# Mapping a nanobody's grip on an OmpL47-type domain

The surface this binder covers is a patch of beta-strands with a loop at its edge. The strands offer Val103, Ser105, Arg107, Met115, Val117 and Thr119: mostly greasy or small polar side chains, plus one positive charge. The loop runs from Asp83 to Phe87, and Leu41 sits on another loop nearby.

The target is an OmpL47-type beta-barrel domain-containing protein from Actinomycetes, possibly one domain of a longer chain.

Target sequence: MSVTESGAHTFAYRATDRAGNTSPVATLRFTVVSPEDDTTLPQVAAALTGTQDWAWNYVGSATVTLTASDVGSGLDKVEYSLDGQPFAVYTKPLKVDQPGAHVLSYRATDKAGNMVVGTAPFMIVEPAAE

The binder is a nanobody, which reaches its target through three loops, CDR1 to CDR3, and a little framework. Residues are numbered sequentially along each chain, not by an antibody scheme.

Starting binder sequence: QVQLVESGGGVVQPGRSLRLSCAASGSISDLFWMGWYRQAPGKQRELVASIIVRFGIINYADSVKGRFTISRDNSKNTMYLQMNSLKPEDTAVYYCYALLARPLGPGTYRGKEYWGQGTQVTVSS

Here is the predicted structure of the unmutated complex.
Amino acid sequence: MSVTESGAHTFAYRATDRAGNTSPVATLRFTVVSPEDDTTLPQVAAALTGTQDWAWNYVGSATVTLTASDVGSGLDKVEYSLDGQPFAVYTKPLKVDQPGAHVLSYRATDKAGNMVVGTAPFMIVEPAAE
Amino acid sequence: QVQLVESGGGVVQPGRSLRLSCAASGSISDLFWMGWYRQAPGKQRELVASIIVRFGIINYADSVKGRFTISRDNSKNTMYLQMNSLKPEDTAVYYCYALLARPLGPGTYRGKEYWGQGTQVTVSS
């Protein structure tokens, strides 16, 4: 099934298993955007992963993964700035291993020039000495 | 709409100082990230100094650390770059940069970039 008309849409659905049991009705709400109507902002999110201590500090290093999409005009670029350094194009996950407090700034820009910005503060601590 | 206007550039002898100003006008309440860039002839534009406004975090390029100081005067909506102990290698056009991040909802911000016109700094004897 495809929906090509611009605007907000609501889709209600339910699942039936092979024994005939049905789930409650669920609602999916979504928007279709035509190329002529591209005021839709891109989406961007940062995920930080790594070993954490009891205080949620990253031990040794943290890996930053950015994910981005744009349903309108399409994604142009994804960029990041660590601790105020120049914005650089994101192409693969980043490993950050310098001890101390950090602030990641990140952004996604679509081909129409719309931009979304985010920040992620985090802390890296050295592994405990034996 | 935001406009950035640089001033304070000029010709100075090595070892002297200059102070650049970047005056911001318009709707600047959502300033997120500000900086000074420079571009020498035949070279790529490089970040000289930056401030992450929300966190007060300042970054300097290694080539200027200890000689240059970035600061802001919130009452005048003005960012400054104090450039001490100037060297011929500091010769460039200096640009003011601002990134605004206006809230749209939880965790979502609309970003807008602004650049100044540039001001020439020439360090020569």

All structures and binding outcomes here are model predictions, so experiments could tell a different story. Each variant is compared with the parent sequence, the best design so far.

## p.Leu99Met

Could I trouble you to assess whether p.Leu99Met turns this binder into a better or a worse binder?

Result: Neither; predicted binding stays comparable, and the parent sequence is kept. Leu99, in CDR3, rests against the target's Phe87 and Val117. Met99 keeps both neighbors and also touches Arg107. One flexible hydrophobic side chain replaces another of similar size, which probably explains the small effect.

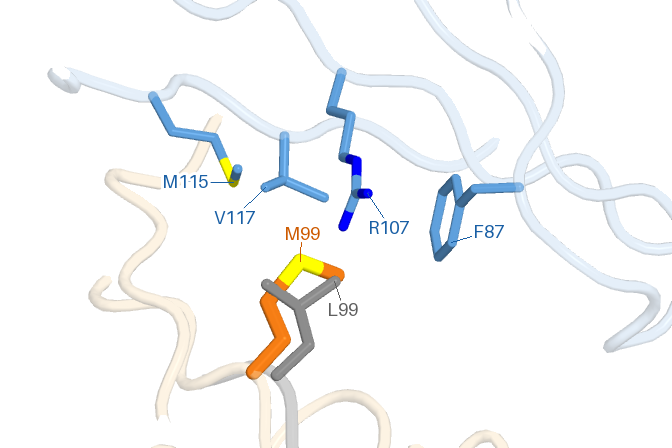
Close-up of p.Leu99Met, with the old side chain in gray, the new one in orange and target residues Phe87, Arg107, Met115 and Val117 in blue. Throughout, dashed lines are the polar contacts of just the one model drawn; the text counts only contacts that most of the models share.

## p.Gly111Gln

Is the p.Gly111Gln variant worth pursuing for binding?

Result: No, it is predicted to bind far worse, so the parent sequence stands. Gly111, in CDR3, pairs backbone to backbone with the target's Met115. The model cannot place the glutamine variant reliably, so its new contacts are unknown. Glycine has no side chain, and a likely reason for the loss is that this close approach leaves little room for one.

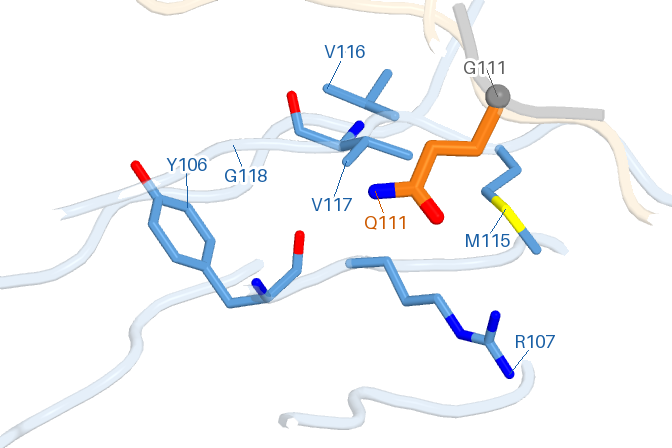
Close-up of p.Gly111Gln, laid onto the earlier design's pose, near target residues Arg107, Met115 and Val117.

## p.Phe32Gly

Does p.Phe32Gly improve binding to the target?

Result: No, it is predicted to be roughly neutral, and the parent sequence remains. Phe32, in CDR1, lies against the target's Ser105, Val117 and Thr119. Gly32 gives up all three, while the binder's Trp33 gains a hydrogen bond to the target's Ser81. That new bond may offset the lost hydrophobic contact.

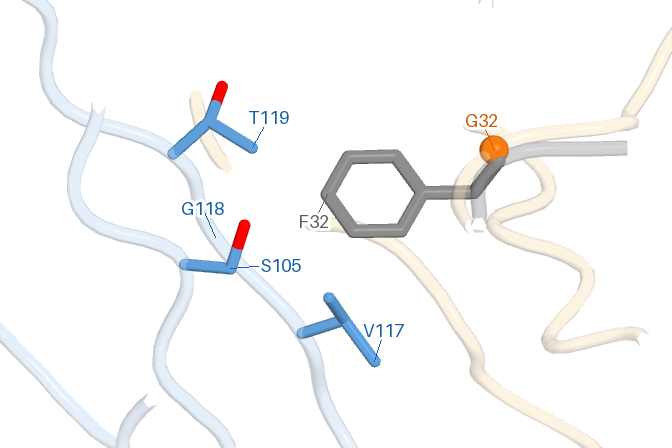
Close-up of p.Phe32Gly beside target residues Ser105, Val117, Gly118 and Thr119.

## p.Ile52Gln/p.Glu113Tyr

What does p.Ile52Gln/p.Glu113Tyr do to binding?

Result: It weakens predicted binding by a large margin, and the parent sequence is kept. Ile52, in CDR2, nestles against the target's Asp83, Gly84 and Val103. Glu113, in CDR3, forms a salt bridge with Arg107 and touches Met115. The variant has no trustworthy modelled position. Tyrosine cannot supply glutamate's negative charge, and glutamine is more polar than isoleucine; either change could contribute, and the pair doesn't separate them.

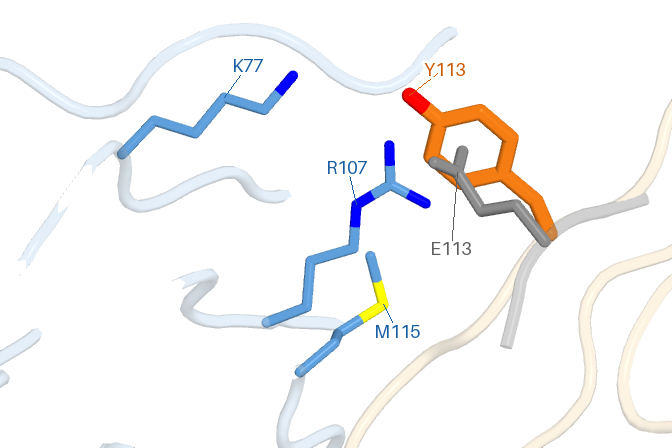
Close-up of the p.Glu113Tyr part of the variant, laid onto the earlier design's pose, near target residues Lys77, Arg107 and Met115.

## p.Arg54Ile/p.Tyr97Lys

Is this binder improved by p.Arg54Ile/p.Tyr97Lys?

Result: It appears not; predicted binding worsens greatly, and the parent sequence stays. Arg54, in CDR2, has no lasting contact with the target, and neither does Ile54. Tyr97, in CDR3, hydrogen-bonds to the target's Arg107, whereas Lys97 brings a second positive charge close to it. Trp33 also loses Phe87, and Leu99 loses Val117. The lost hydrogen bond, made worse by charge repulsion, is a plausible cause, though the mutations were not tested apart.

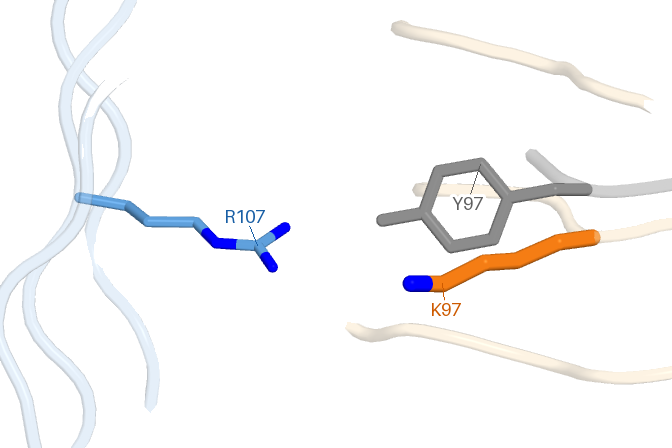
Close-up of the p.Tyr97Lys part of the variant beside the target's Arg107.

## p.Arg110Tyr

Does p.Arg110Tyr reduce the binder's affinity for the target?

Result: No, predicted affinity seems steady, and the parent sequence is unchanged. Arg110, in CDR3, lies against the target's Leu41, and Tyr110 does the same. Both side chains are long enough to cover this hydrophobic neighbor, which probably accounts for the tie.

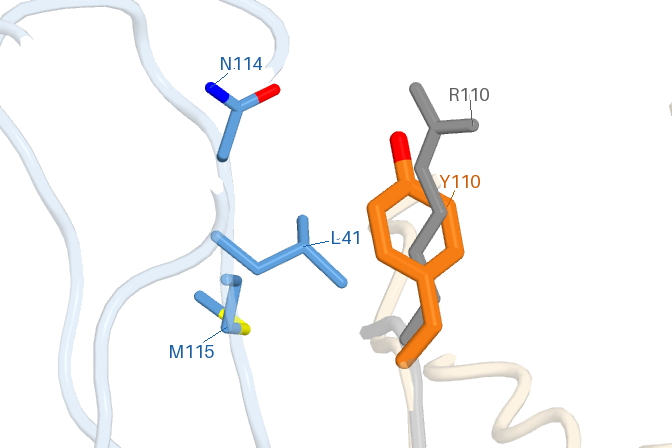
Close-up of p.Arg110Tyr near target residues Leu41, Asn114 and Met115.

## p.Gly111Lys

Could I trouble you to assess whether p.Gly111Lys turns this binder into a better or a worse binder?

Result: A much worse binder, by prediction; the parent sequence is kept. This is the same CDR3 glycine that pairs with the target's Met115 through its backbone. Again the model offers no dependable placement. Lysine and glutamine differ in charge but both add a long side chain, so bulk is the likelier common problem.

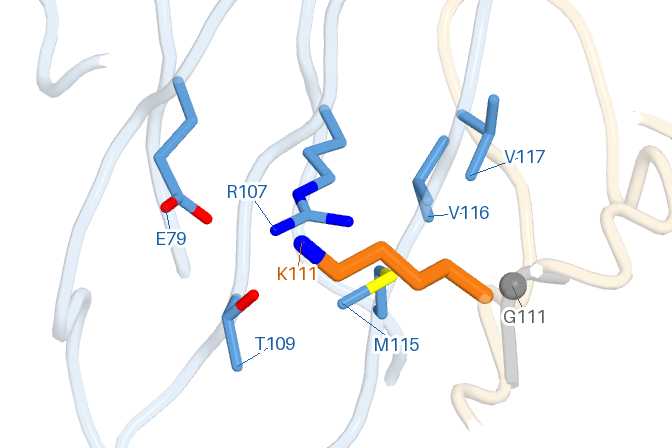
Close-up of p.Gly111Lys, laid onto the earlier design's pose, near target residues Glu79, Arg107, Met115 and Val117.

## p.Asn59Thr

Is the p.Asn59Thr variant worth pursuing for binding?

Result: No, it is predicted to bind worse, and the parent sequence holds. Asn59, in CDR2, touches the target's Gly84 and Gln85. Thr59 keeps Gly84, loses Gln85, and gains a hydrogen bond from its side chain to the backbone of Asp83. The contacts, with one lost and one gained, don't clearly explain the drop.

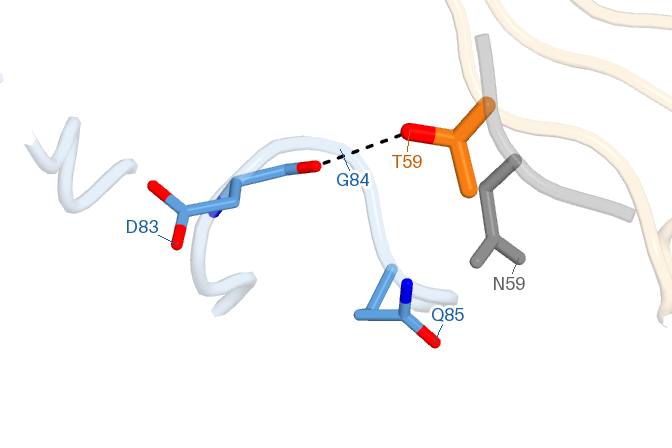
Close-up of p.Asn59Thr beside target residues Asp83, Gly84 and Gln85.

## p.Phe32Trp/p.Phe55Lys

Does p.Phe32Trp/p.Phe55Lys improve binding to the target?

Result: No, it makes predicted binding worse, so the parent sequence remains. In CDR1, Trp32 still covers the target's Val117 and Thr119, swapping Ser105 for Gly118. In CDR2, Phe55 rests on Val103, but Lys55 makes no lasting contact. Replacing an aromatic ring with a charged chain beside a hydrophobic valine may be the costlier change, though the pair cannot prove it.

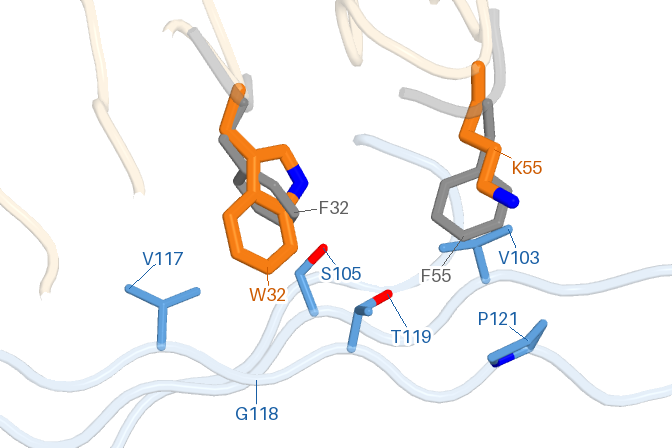
Close-up of p.Phe32Trp/p.Phe55Lys near target residues Val103, Ser105, Val117, Gly118 and Thr119.

## p.Phe55Tyr/p.Gly107Asn

What does p.Phe55Tyr/p.Gly107Asn do to binding?

Result: It strengthens predicted binding, and this variant becomes the new parent sequence. In CDR2, Tyr55 keeps Phe55's contact with the target's Val103 and adds both contact and a hydrogen bond with Thr119. In CDR3, Gly107 touches nothing steadily, while Asn107 hydrogen-bonds to Thr119's side chain and backbone. Added polar groups facing a polar threonine probably help, but the credit can't be divided between them.

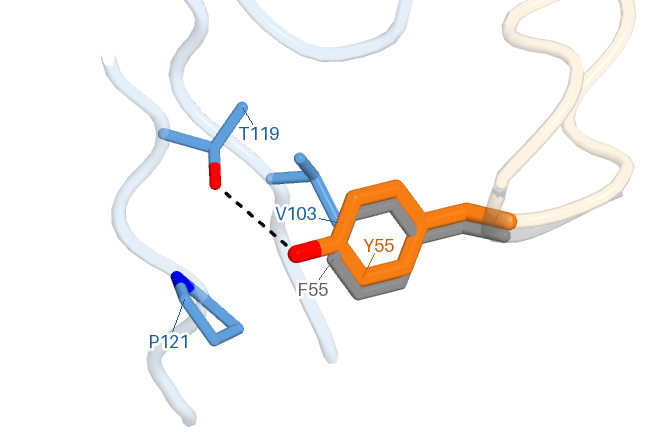
Close-up of the p.Phe55Tyr part of the variant near target residues Val103, Thr119 and Pro121.

## p.Phe32Val/p.Tyr97Glu

Is this binder improved by p.Phe32Val/p.Tyr97Glu?

Result: It appears not; predicted binding worsens greatly, and the parent sequence with Tyr55 and Asn107 is kept. Val32 loses Phe32's contacts with the target's Ser105, Val117 and Thr119. Glu97 has only a marginal contact with Arg107, where Tyr97 had a hydrogen bond. Trp33 gains Ser81 and Gly84, but Leu99 loses Phe87 and Glu113 loses Met115. Since glutamate's charge is opposite to arginine's, repulsion between the two can't be the reason here; the missing tyrosine hydrogen bond is a likelier one.

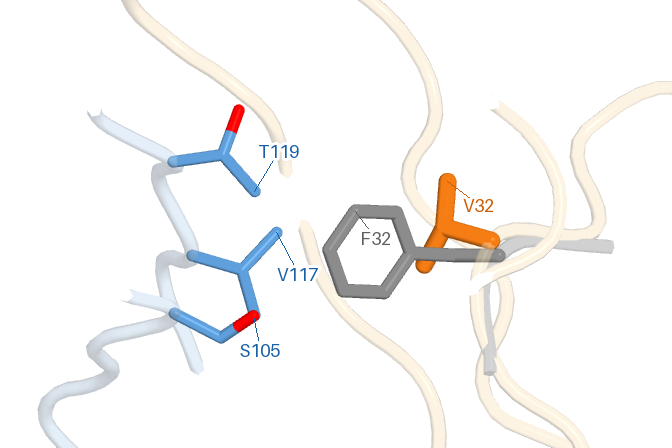
Close-up of the p.Phe32Val part of the variant beside target residues Ser105, Val117 and Thr119.

## p.Asn59Ala

Does p.Asn59Ala reduce the binder's affinity for the target?

Result: No, predicted affinity seems steady, and the parent sequence is unchanged. Ala59 keeps CDR2's contact with the target's Gly84 but gives up Gln85. Asparagine's polar group apparently contributes little here.

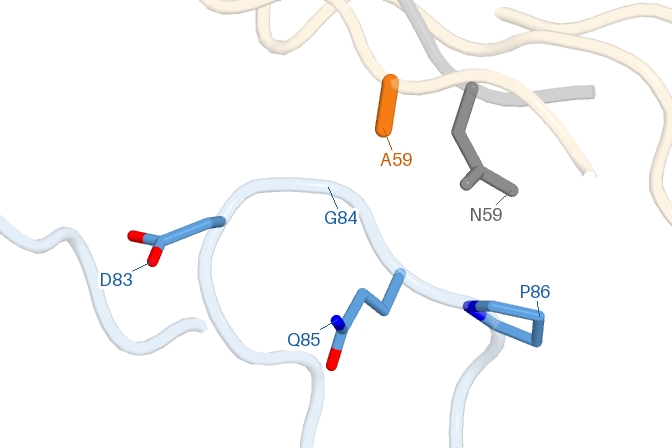
Close-up of p.Asn59Ala near target residues Asp83, Gly84, Gln85 and Pro86.

## p.Asn59Tyr

Could I trouble you to assess whether p.Asn59Tyr turns this binder into a better or a worse binder?

Result: A better binder, by prediction, and the new parent sequence. Tyr59 keeps the target's Gly84 and Gln85 and extends to Pro86, while Trp33 gains contact with Gly84. Tyr55 loses its hydrogen bond to Thr119 in this model. The larger aromatic ring likely repays that loss by covering more of the loop.

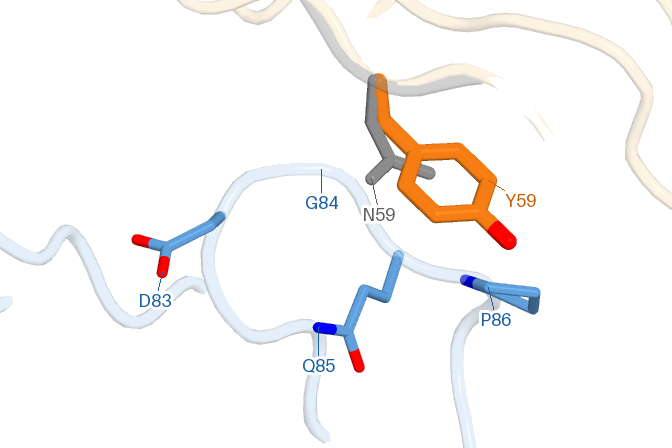
Close-up of p.Asn59Tyr, with the old binder laid onto the new pose, beside target residues Asp83, Gly84, Gln85 and Pro86.

## p.Gly105Lys

Is the p.Gly105Lys variant worth pursuing for binding?

Result: Not for binding; it's predicted to be unchanged, and the parent sequence with Tyr59 stays. Neither Gly105 nor Lys105, in CDR3, makes a steady contact with the target. A side chain that meets nothing would be expected to matter little.

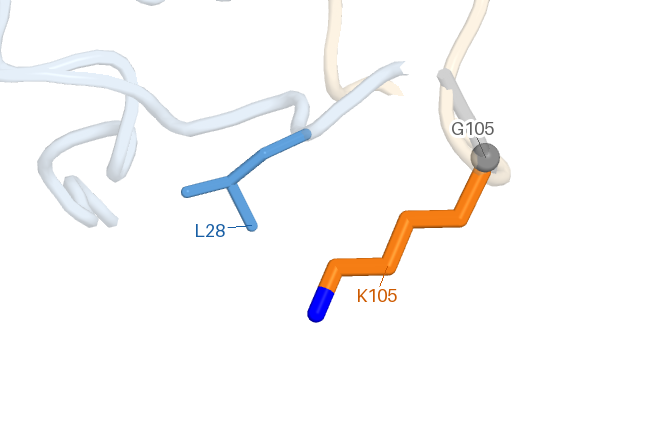
Close-up of p.Gly105Lys, with the target's Leu28 drawn.

## p.Ser50Thr/p.Pro106Ile

Does p.Ser50Thr/p.Pro106Ile improve binding to the target?

Result: No, it makes predicted binding worse, and the parent sequence is kept. In CDR2, Thr50 preserves Ser50's side-chain hydrogen bond to the backbone of the target's Gly84. Position 106, in CDR3, makes no steady contact before or after. Tyr55 regains its hydrogen bond to Thr119, but Ile52 loses Val103 and Leu99 loses Phe87. Those lost hydrophobic contacts may be the cost, though which mutation causes them is unclear.

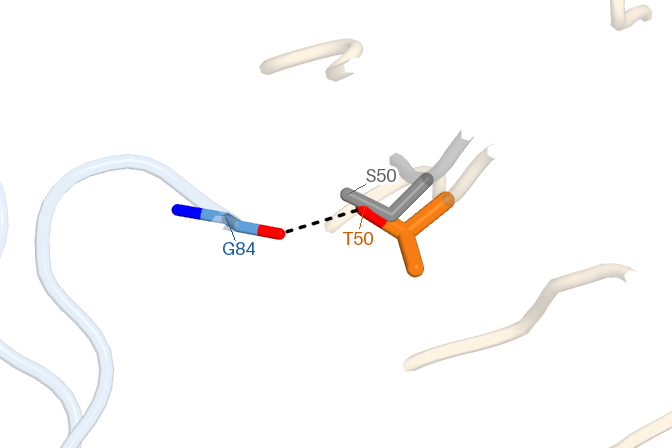
Close-up of the p.Ser50Thr part of the variant beside the target's Gly84.

## p.Phe32Tyr/p.Pro103Leu

What does p.Phe32Tyr/p.Pro103Leu do to binding?

Result: It strengthens predicted binding, and this variant becomes the parent sequence. In CDR1, Tyr32 keeps the target's Ser105 and Thr119, adds a hydrogen bond to Ser105 and gives up Val117. Position 103, in CDR3, touches nothing steadily either way. Tyr55 gains a hydrogen bond to Thr119 and contact with Pro121, while Leu104 loses Leu41. Tyrosine's hydroxyl suits the polar serine, a plausible source of the gain, but Leu103 could contribute indirectly.

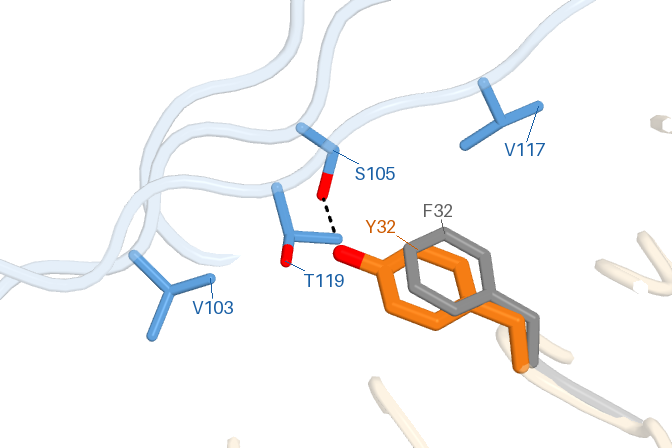
Close-up of the p.Phe32Tyr part of the variant near target residues Val103, Ser105, Val117 and Thr119.

## p.Trp33Asn/p.Arg110Tyr

Is this binder improved by p.Trp33Asn/p.Arg110Tyr?

Result: It appears not; predicted binding worsens, and the parent sequence stays. Trp33, in CDR1, covers the target's Gly84 and Phe87, but Asn33 only grazes Phe87. Tyr110 keeps Leu41 but loses the hydrogen bond that Arg110 now makes to Asn114. Ile52 also loses Asp83 and Val103, and Leu99 loses Val117. Because p.Arg110Tyr alone was neutral in an earlier parent, the lost tryptophan ring is the stronger suspect, not a proven one.

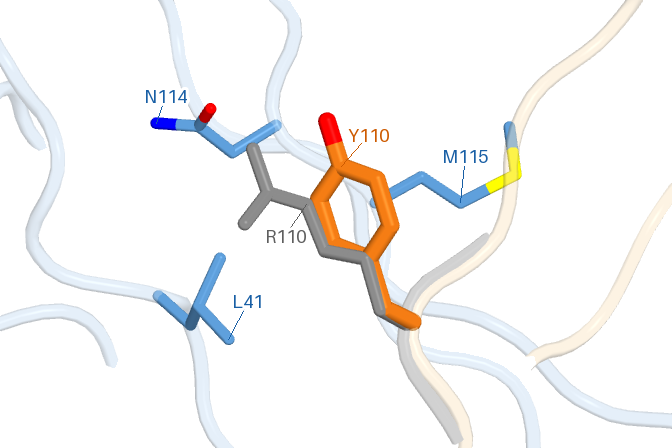
Close-up of the p.Arg110Tyr part of the variant near target residues Leu41, Asn114 and Met115.

## p.Tyr109Ile

Does p.Tyr109Ile reduce the binder's affinity for the target?

Result: Yes, predicted affinity seems to decrease, so the parent sequence is retained. Ile109, in CDR3, keeps both the backbone pairing and the side-chain contact with the target's Val117. The losses are nearby: Asn107 drops its hydrogen bonds to Tyr106 and Thr119's backbone, and Arg110 drops the one to Asn114. Tyrosine may help hold this loop in place, since its own contacts survive the change.

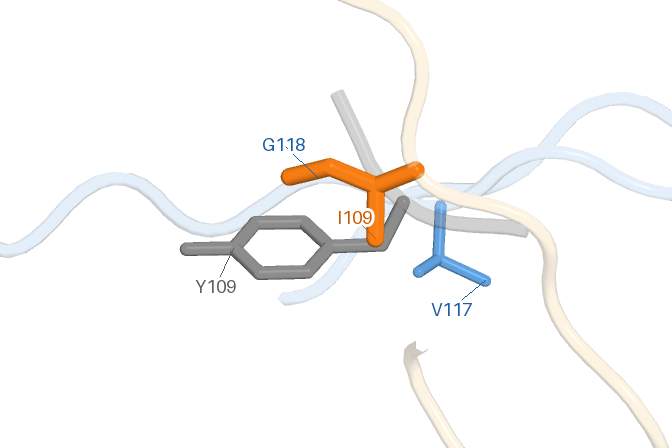
Close-up of p.Tyr109Ile beside target residues Val117 and Gly118.

## The overall best design

The best design carries p.Phe32Tyr, p.Phe55Tyr, p.Asn59Tyr, p.Pro103Leu and p.Gly107Asn. It is predicted to bind far better than the starting binder, and its modelled interface is confident.

Final binder sequence: QVQLVESGGGVVQPGRSLRLSCAASGSISDLYWMGWYRQAPGKQRELVASIIVRYGIIYYADSVKGRFTISRDNSKNTMYLQMNSLKPEDTAVYYCYALLARLLGPNTYRGKEYWGQGTQVTVSS

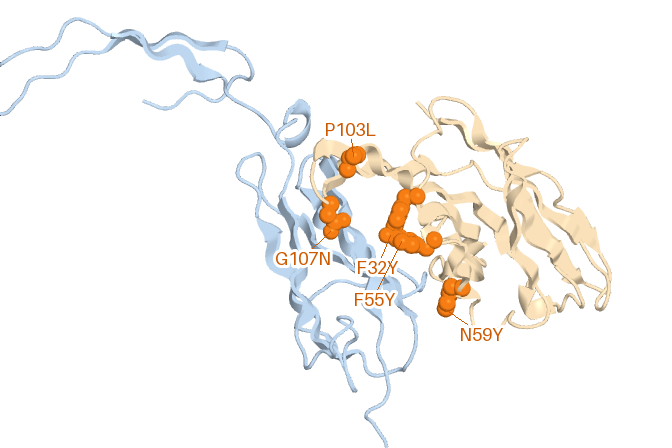
The whole complex, with the target in pale blue, the binder in pale orange and the side chains that differ from the start as orange spheres.

## What this target wants from a binder

The predictions favor tyrosines where the binder meets mixed greasy and polar ground. At position 59 the case is cleanest: tyrosine helps on its own, alanine merely matches asparagine, and threonine is worse. Tyrosines at 32 and 55 also appear in improved designs, but each arrived with a partner, Leu103 and Asn107 respectively. Position 32 is not strictly demanding, since glycine matched phenylalanine.

In CDR3, the predictions favor keeping Gly111 bare beside Met115; both long side chains tried there are strongly disfavored. They also favor keeping Tyr97 facing Arg107, because lysine and glutamate both accompany large losses, although each came with another mutation. Tyr109 looks worth keeping too. Glu113 offers Arg107 a sensible opposite charge, but its importance was never isolated.

Hydrophobic side chains appear to suit positions 52 and 99, with methionine tolerated at 99, and an aromatic ring at 33 looks valuable against Gly84 and Phe87. Avoid placing a positive charge at 55 beside Val103, with the caution that lysine was tried only alongside another change. Position 105 has freedom to vary, at least to lysine, so changes there are not expected to do much for predicted binding.